User: The target is a 2Fe-2S iron-sulfur cluster binding domain-containing protein from Nocardia, possibly just one domain: MTTDTRTSTVTLTGYGADLDVEVPRTALILDVALRQREDLPYSCLGGSCGTCIATVESGRARMEPEPLLAITEDEIDRGLVLACRARPVSDEVTLRFGR
The starting binder is a nanobody: DVQLVESGGGSVQAGGSLRLSCAASGKLDEDGVMGWFRQAPGKEREGVAAGFRGYGDTYYADSVKGRFTVSLDNAENTVYLQMNSLKPEDTALYYCAAGDYYQNLRIREKYFAYWGQGTQVTVSS

The predicted pose of the binder on its target:
């Protein structure tokens, strides 16, 4: 829906070797990352299972509006996101898989 | 600091339309949120609609989906609420609100740091 053509560098840590991925600001982080490394943690890709949960260690990322059943408001307030439903907002983002 | 000024409230008959506007003075977080809350007499204030600045993502309370449209003009730091097919139950004091970045567009008061004074919307049957 946006006309934003920028990409972000997203670093994925905490699951196997670290991975740097260039993710368009309009794309879901895990969708792009899975094209490069199929072993990343996911199950449903729809935000209902929590397998892709990650901590935003630096930068900004944003998930689609409600409902997101696999993540609580408290977890969001603590800086967690579902990588399968999150888009990068800042130029650089670091996510660490896990709670 | 940021100040929000609402306009566009008024009285209409059921089935009518109104468009609310809210302009922010000062600097908003470019990745922040703007939105609308409302409070009817004797009720708690509730979220109506909100949107992320920079993207096009929007969220609506179930009671207004399909009737209300929120839109943002980021260049003017302005949020609008187009209210169609108004019902008497929509009568309330409508507040504009704005907040900093957060990871998910949930319409909760705690995510909005700046508030307007409210504009009255009255829908007669």
């Amino acid at each position: 829906m946006t006309t934003d053509t920028r990409t972000s560098t997203v670093t994925l840590t905490g699951y196997g070797a670290d991975l740097d991925v260039e993710v368009p600001r309009t794309a879901l982080i895990l969708d792009v990352a899975l094209r490069q490394r199929e072993d990343l943690p996911y199950s449903c890709l729809g935000g209902s299972c929590g397998t892709c949960i990650a901590t935003v260690e630096s930068g900004r990322a944003r998930m689609e509006p409600e409902p997101l059943l696999a993540i609580t408001e408290d977890e969001i307030d603590r800086g967690l996101v579902l990588a399968c439903r999150a888009r990068p907002v800042s130029d650089e983002v670091t996510l660490r898989f896990g709670r | 600091d940021v100040q929000l000024v609402e306009s566009g409230g008024g009285s209409v008959q059921a089935g009518g339309s109104l468009r609310l506007s809210c302009a922010a003075s000062g600097k908003l977080d470019e990745d922040g949120v703007m939105g609308w809350f409302r409070q009817a007499p004797g009720k708690e204030r509730e979220g109506v609609a909100a949107g992320f600045r920079g993207y096009g993502d929007t969220y609506y309370a179930d009671s207004v989906k399909g009737r209300f449209t929120v839109s943002l003009d980021n260049a003017e730091n302005t949020v609008y609420l187009q209210m169609n097919s108004l019902k008497p139950e929509d009568t309330a004091l409508y507040y504009c609100a704005a907040g900093d970045y957060y990871q998910n567009l949930r319409i909760r008061e705690k995510y909005f740091a700046y508030w307007g004074q409210g504009t009255q919307v009255t829908v007669s049957s």
Where do they meet?

Advisor: The nanobody covers a basic patch at target Arg60 and Arg62, nonpolar spots at Pro65, Ile76 and Val89, and a helix carrying acidic Glu73 and Asp77. Structures and outcomes alike are computed, not measured, with each effect coming from a comparison of predicted interfaces. Numbering is sequential along each chain, not by an antibody scheme. Mutations are always in the binder, and the template is the best design so far.

User: What do p.Asp29Ala, p.Thr58Leu and p.Tyr111Lys do in the first trial?

Advisor: Asp29 in CDR1 forms a salt bridge with target Arg60, Thr58 in CDR2 grazes target Pro65, and Tyr111 in CDR3 hydrogen-bonds to target Glu73 and Asp77. The set is expected to hurt badly. No reliable pose emerges, perhaps because two polar anchors go at once.

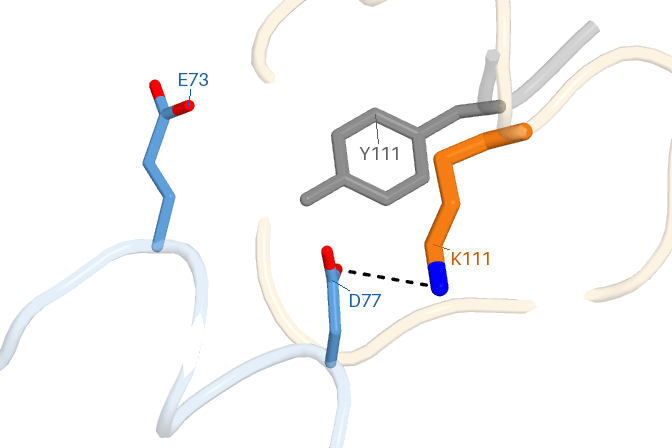
The site of p.Tyr111Lys with target Glu73 and Asp77, showing the old side chain in gray, the new in orange and the target in blue. Throughout, dashed lines are the polar contacts of just the one model drawn; the text goes by what most predictions agree on, which may be fewer bonds.

User: And p.Tyr55Ala with p.Lys110Leu?

Advisor: Tyr55 in CDR2 rests against target Thr2, Arg25, Arg62 and Val89, while Lys110 in CDR3 pairs with target Glu73 and Asp77. This is a poorer predicted binder. Its placement is uncertain, and losing either the ring or the charge could be responsible.

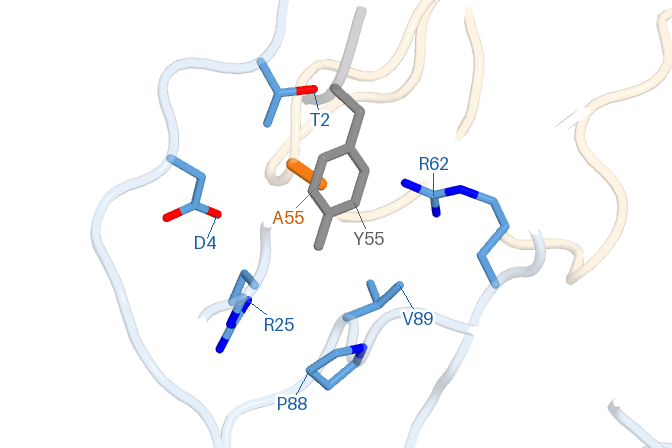
Mutation p.Tyr55Ala near target Arg25, Arg62 and Val89.

User: What about p.Tyr55Phe with p.Leu105Tyr?

Advisor: Tyr55 also hydrogen-bonds to the backbone of target Pro88, and Leu105 in CDR3 brushes target Met63, Pro65 and Glu66. The pair comes out far behind in the prediction, without a dependable pose. Tyrosine may be too bulky at 105.

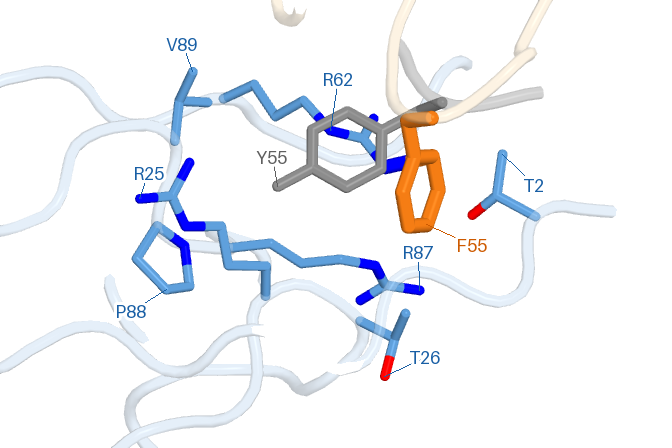
Mutation p.Tyr55Phe near target Arg62, Pro88 and Val89.

User: Suppose p.Tyr55Phe comes with p.Tyr101Pro.

Advisor: Tyr101 in CDR3 lies on target Arg60 and Ala61, hydrogen-bonding to the latter's backbone. The combination is predicted to be very harmful. The model cannot place the binder confidently; proline removes a ring and may distort the loop.

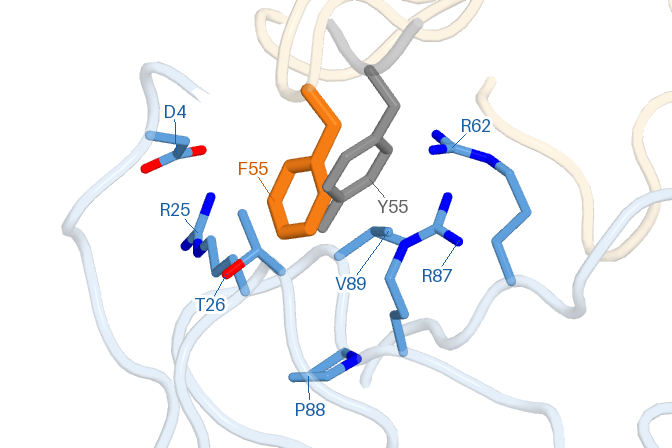
Mutation p.Tyr55Phe near target Arg25, Arg62 and Pro88.

User: How about p.Gln103Trp and p.Arg108Asn, both in CDR3?

Advisor: Gln103 hydrogen-bonds to the backbone of target Met63 and Ile76, and Arg108 pairs with target Glu73. The result is a much poorer predicted binder, with no settled pose. Tryptophan may crowd a snug polar site, and asparagine cannot form the salt bridge.

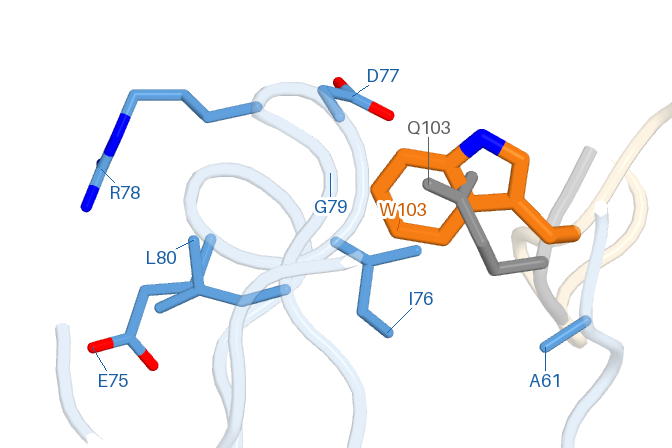
Mutation p.Gln103Trp near target Ala61, Ile76 and Asp77.

User: What happens with p.Phe52Tyr and p.Leu105Ile?

Advisor: Phe52 in CDR2 leans on target Arg62, and Leu105 sits lightly by target Pro65. The pair is predicted to be harmless but no gain, so the template stays. Tyr52 keeps the arginine contact and Ile105 skims the proline, as suits conservative swaps, though binder Asp31 and Tyr55 each lose a hydrogen bond.

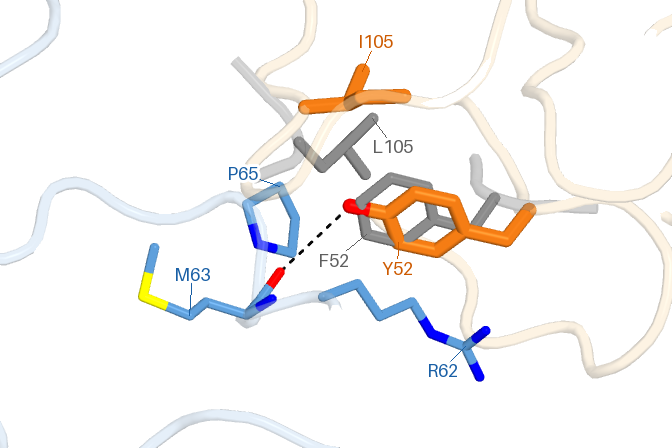
Mutations p.Phe52Tyr and p.Leu105Ile with target Arg62, Met63 and Pro65.

User: And p.Asp29Ser with p.Phe52Ile?

Advisor: The old residues meet target Arg60 and Arg62, respectively. Replacing them is expected to hurt greatly. No convincing pose remains, plausibly because the arginines lose both a countercharge and a flat ring to lie against.

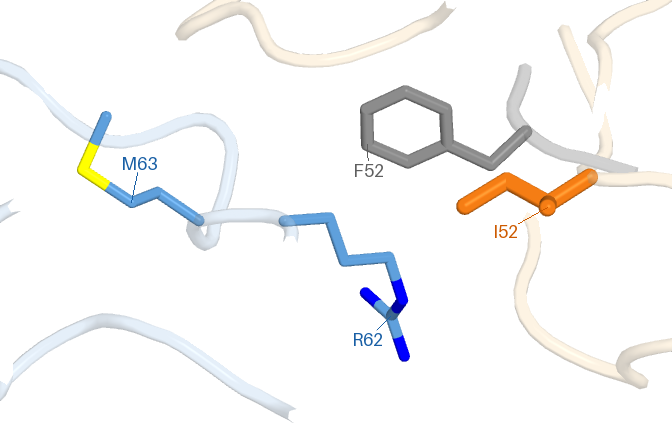
Mutation p.Phe52Ile near target Arg62 and Met63.

User: What about p.Asp29Asn with p.Leu105Ile?

Advisor: Asp29 supplies charge to target Arg60, while Leu105 makes only glancing contact. The design comes out behind in the prediction, its pose unresolved. Since Ile105 is tolerated alongside Tyr52, suspicion falls on neutralizing Asp29.

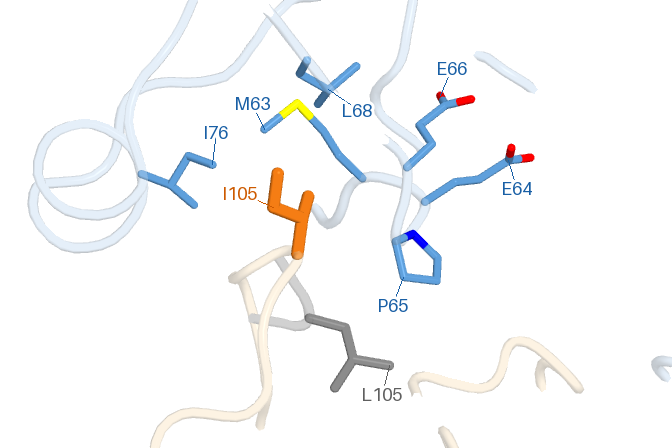
Mutation p.Leu105Ile near target Met63, Pro65 and Glu66.

User: How do p.Asp57Glu and p.Tyr101Phe fare?

Advisor: Asp57 in CDR2 just reaches target Pro65, and Tyr101 holds target Arg60 and Ala61. This is a better predicted binder and becomes the template. Phe101 gives up the hydrogen bond but packs against target Arg60, Arg62 and Val89, and Glu57 grazes target Arg87. Binder Gln103 gains contacts with target Gly79 and Leu80. Closer packing may explain the gain, though neither mutation is isolated.

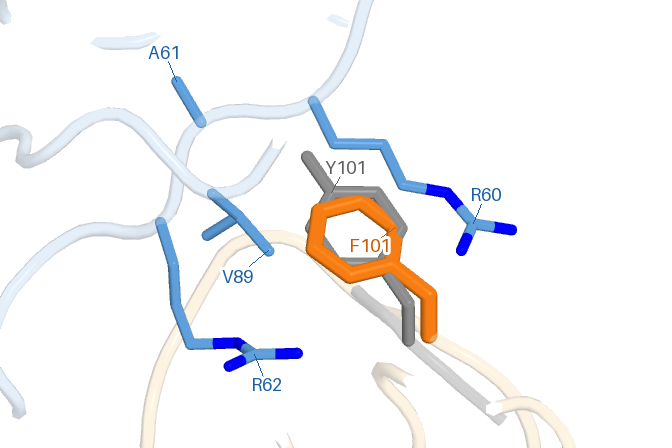
Mutation p.Tyr101Phe with target Arg60, Ala61, Arg62 and Val89.

User: What of p.Arg53His, p.Tyr55Trp and p.Gly56Tyr in CDR2?

Advisor: Arg53 and Gly56 skim target Arg62 and Thr2, respectively, and Tyr55 now rests on target Asp4. The trio is predicted to be harmful. His53 has no stable contact, Trp55 meets target Arg62 and Arg87, and Tyr56 reaches target Thr26 and Arg87. Binder Leu105 loses its backbone bond to target Met63, so the extra bulk may unseat CDR3.

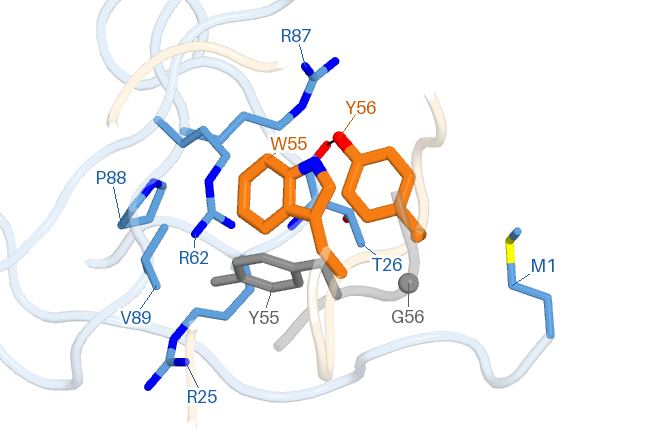
Mutations p.Tyr55Trp and p.Gly56Tyr near target Thr26, Arg62 and Arg87.

User: And p.Glu57Asp, p.Tyr102Trp and p.Gln103Phe?

Advisor: Glu57 brushes target Arg87. In CDR3, Tyr102 and Gln103 make backbone hydrogen bonds with target Arg62 and Met63. The variant falls far behind in the prediction and has no trustworthy pose. As with tryptophan, a ring at 103 may not fit the glutamine's polar niche.

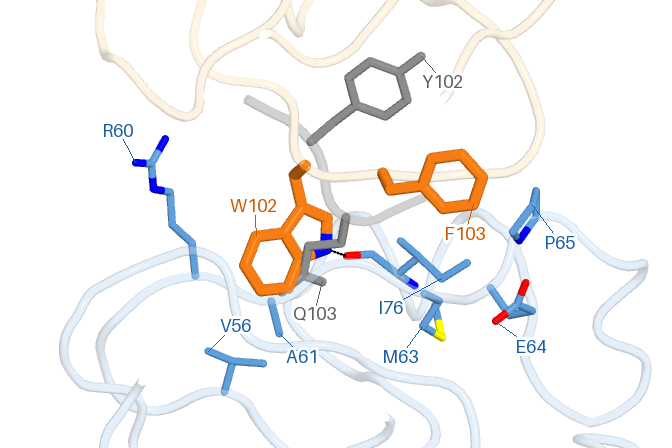
Mutations p.Gln103Phe and p.Tyr102Trp near target Arg60, Met63 and Ile76.

User: What do p.Phe101Glu and p.Arg106Tyr do?

Advisor: Phe101 covers target Arg60, Arg62 and Val89, while Arg106 in CDR3 lightly touches target Pro65, Leu68 and Glu73. They are expected to hurt severely, leaving the pose undefined. Despite the nearby arginines, an acid may be a poor substitute for a ring.

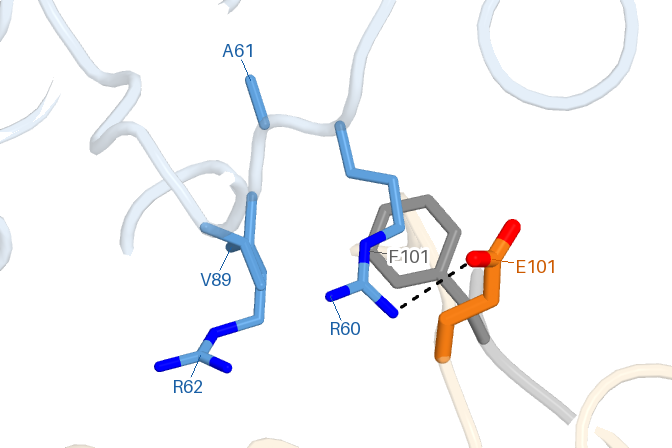
Mutation p.Phe101Glu near target Arg60, Arg62 and Val89.

User: And p.Phe101Pro with p.Leu105Val?

Advisor: Besides Phe101's packing, this affects Leu105, now against target Arg62, Glu64 and Pro65 and backbone-bonded to Met63. It is a far poorer predicted binder. Pro101 hardly reaches the arginines, Val105 retains only Pro65, and binder Asp29 loses its salt bridge. The smaller side chains probably leave the patch underfilled.

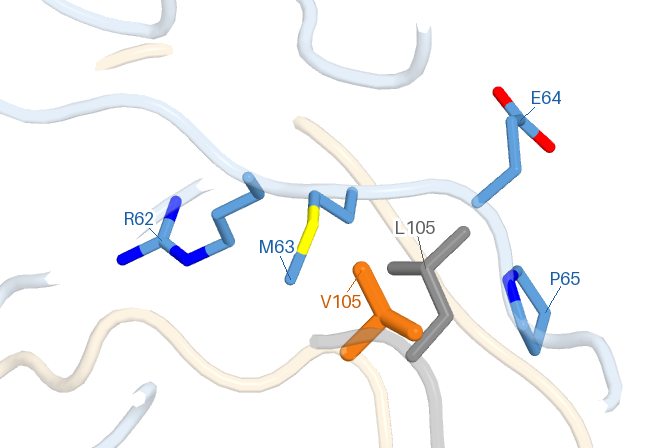
Mutation p.Leu105Val with target Arg62, Glu64 and Pro65.

User: What about p.Gly54Leu, p.Tyr55Phe and p.Tyr59Leu?

Advisor: These CDR2 residues lie by target Arg6 (faintly), Asp4 and Pro65, respectively. The set is predicted to be strongly harmful. Leu54 reaches target Val89, Phe55 meets Arg25 and Arg87, and Leu59 keeps Pro65. Binder Gln103 loses its backbone bond to target Met63, suggesting that the CDR2 changes disturb CDR3's fit.

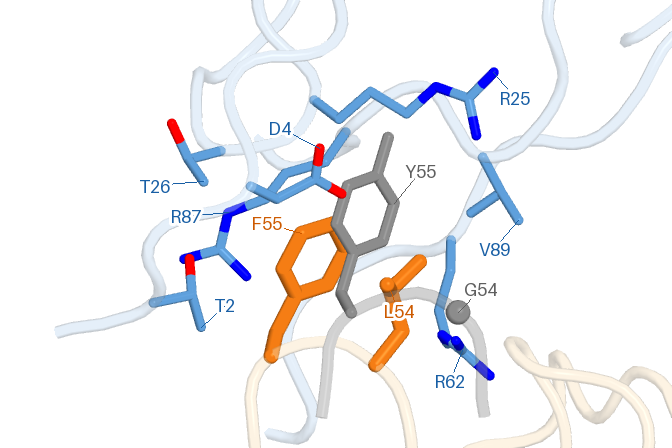
Mutations p.Tyr55Phe and p.Gly54Leu near target Arg25, Arg87 and Val89.

User: And p.Tyr55Phe with p.Asn104Gly?

Advisor: Tyr55 touches target Asp4, and Asn104 in CDR3 rests on target Ile76. This pair comes out behind in the prediction. Phe55 moves onto target Arg62 and Val89, but Gly104 scarcely contacts Ile76, and binder Tyr102 and Gln103 lose backbone bonds. Glycine may loosen the loop.

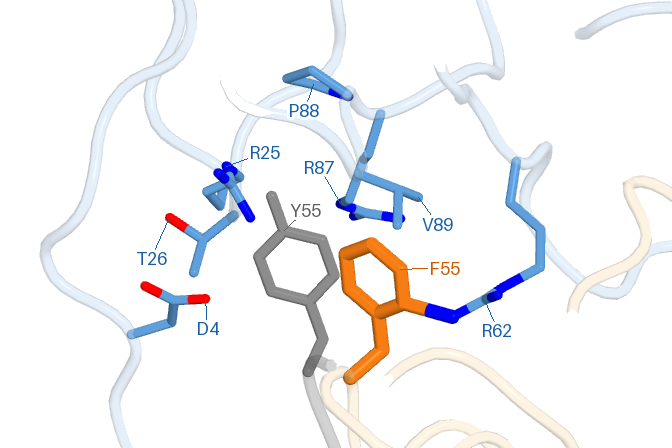
Mutation p.Tyr55Phe near target Asp4, Arg62 and Val89.

User: What if p.Tyr55Phe accompanies p.Tyr59Ile?

Advisor: The two tyrosines sit on target Asp4 and Pro65. This change is expected to help, and it becomes the template. Phe55 packs against target Arg62 and Val89, and Ile59 retains Pro65. Binder Glu57 gains a salt bridge with target Arg62 and binder Asn104 a hydrogen bond to target Glu73, perhaps outweighing other contacts lost at Arg62. Phe55 also appears in poorer designs, so its value seems to depend on its partners.

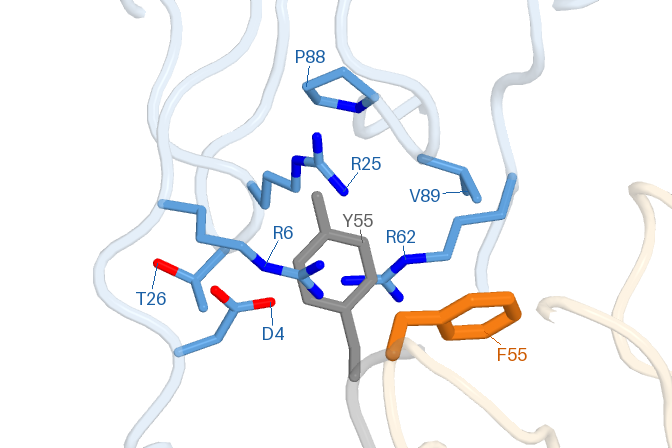
Mutation p.Tyr55Phe with target Asp4, Arg25, Arg62 and Val89.

User: How about p.Asp31Glu and p.Phe101Tyr?

Advisor: Asp31 in CDR1 pairs with target Arg60 and touches Val89, and Phe101 packs against both. The prediction puts this design far behind. Glu31 keeps the salt bridge and Tyr101 hydrogen-bonds to target Ala61, but both leave Val89. That lost packing may matter, though it hardly explains so large a drop.

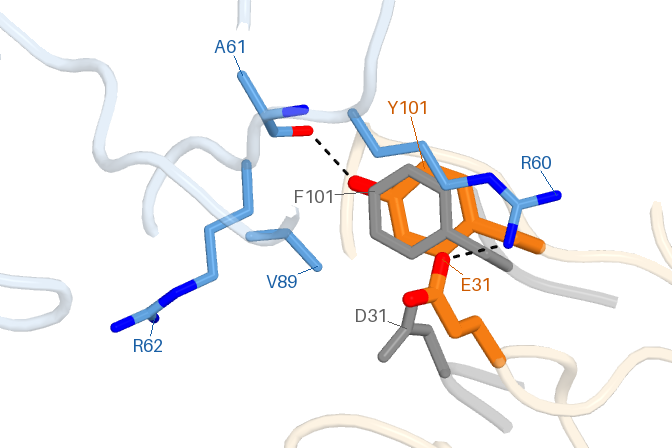
Mutations p.Phe101Tyr and p.Asp31Glu with target Arg60, Ala61 and Val89.

User: And p.Phe101Tyr with p.Asn104Ile and p.Ala113Asp?

Advisor: Phe101 lies on target Arg60 and Val89, Asn104 contacts target Glu73 and Ile76, and Ala113 in CDR3 has no lasting contact. The trio comes out ahead in the prediction and is the new template. The pose shifts: Tyr101 only brushes target Asp77, and neither Ile104 nor Asp113 steadily touches the target. Binder Tyr102 takes over target Arg60 and Ala61, so the benefit may be indirect, through a reseated loop.

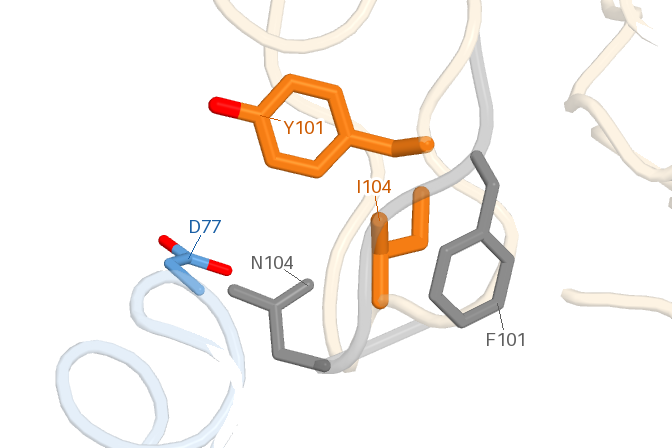
Mutations p.Asn104Ile and p.Phe101Tyr with target Asp77, the old binder overlaid on the new pose.

User: What about p.Asp29Asn with p.Phe52Leu?

Advisor: Asp29 still pairs with target Arg60, while Phe52 now only grazes target Arg62. The pair is predicted to be very harmful, with no credible pose. The missing charge is again a plausible cause, although losing the ring may contribute.

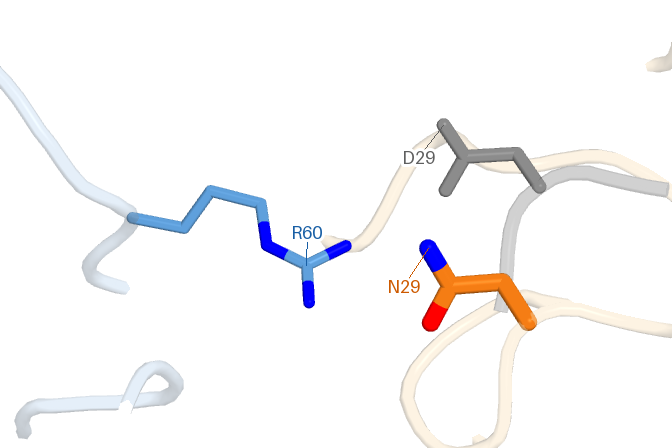
Mutation p.Asp29Asn near target Arg60.

User: Which design is best overall, and what does this target want?

Advisor: The best carries p.Tyr55Phe, p.Asp57Glu, p.Tyr59Ile, p.Asn104Ile and p.Ala113Asp, with position 101 back at tyrosine: DVQLVESGGGSVQAGGSLRLSCAASGKLDEDGVMGWFRQAPGKEREGVAAGFRGFGETIYADSVKGRFTVSLDNAENTVYLQMNSLKPEDTALYYCAAGDYYQILRIREKYFDYWGQGTQVTVSS

It is a far better predicted binder than the start, with moderate confidence in its interface.

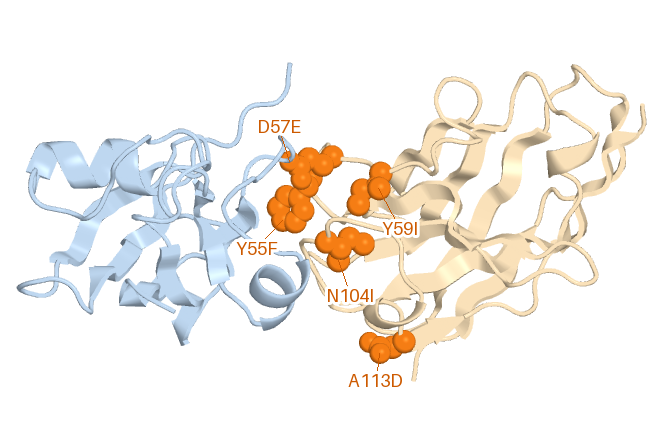
The final complex, with the target pale blue, the binder pale orange and the changed side chains as orange spheres.

The predictions favor matching both charged patches. Binder Asp29 and Asp31 pair with target Arg60, and binder Glu57 with target Arg62, despite lying near acidic Glu64. Binder Arg108, Lys110 and Tyr111 offer positive charge and hydrogen bonds to target Glu73 and Asp77. Between the patches, binder Tyr102 and Gln103 hydrogen-bond to the target backbone from Ala61 to Met63. Nonpolar packing completes the interface, with binder Phe55 on target Arg62 and Val89, and binder Leu105 on target Ile76.

Because the mutations come in groups, the cautions are inferences. The predictions favor keeping an acid at binder position 29 and rings at 52 and 101, and avoiding aromatics at 103, glycine at 104, extra bulk at 54 to 56, and loss of the side chains that hold the acidic helix.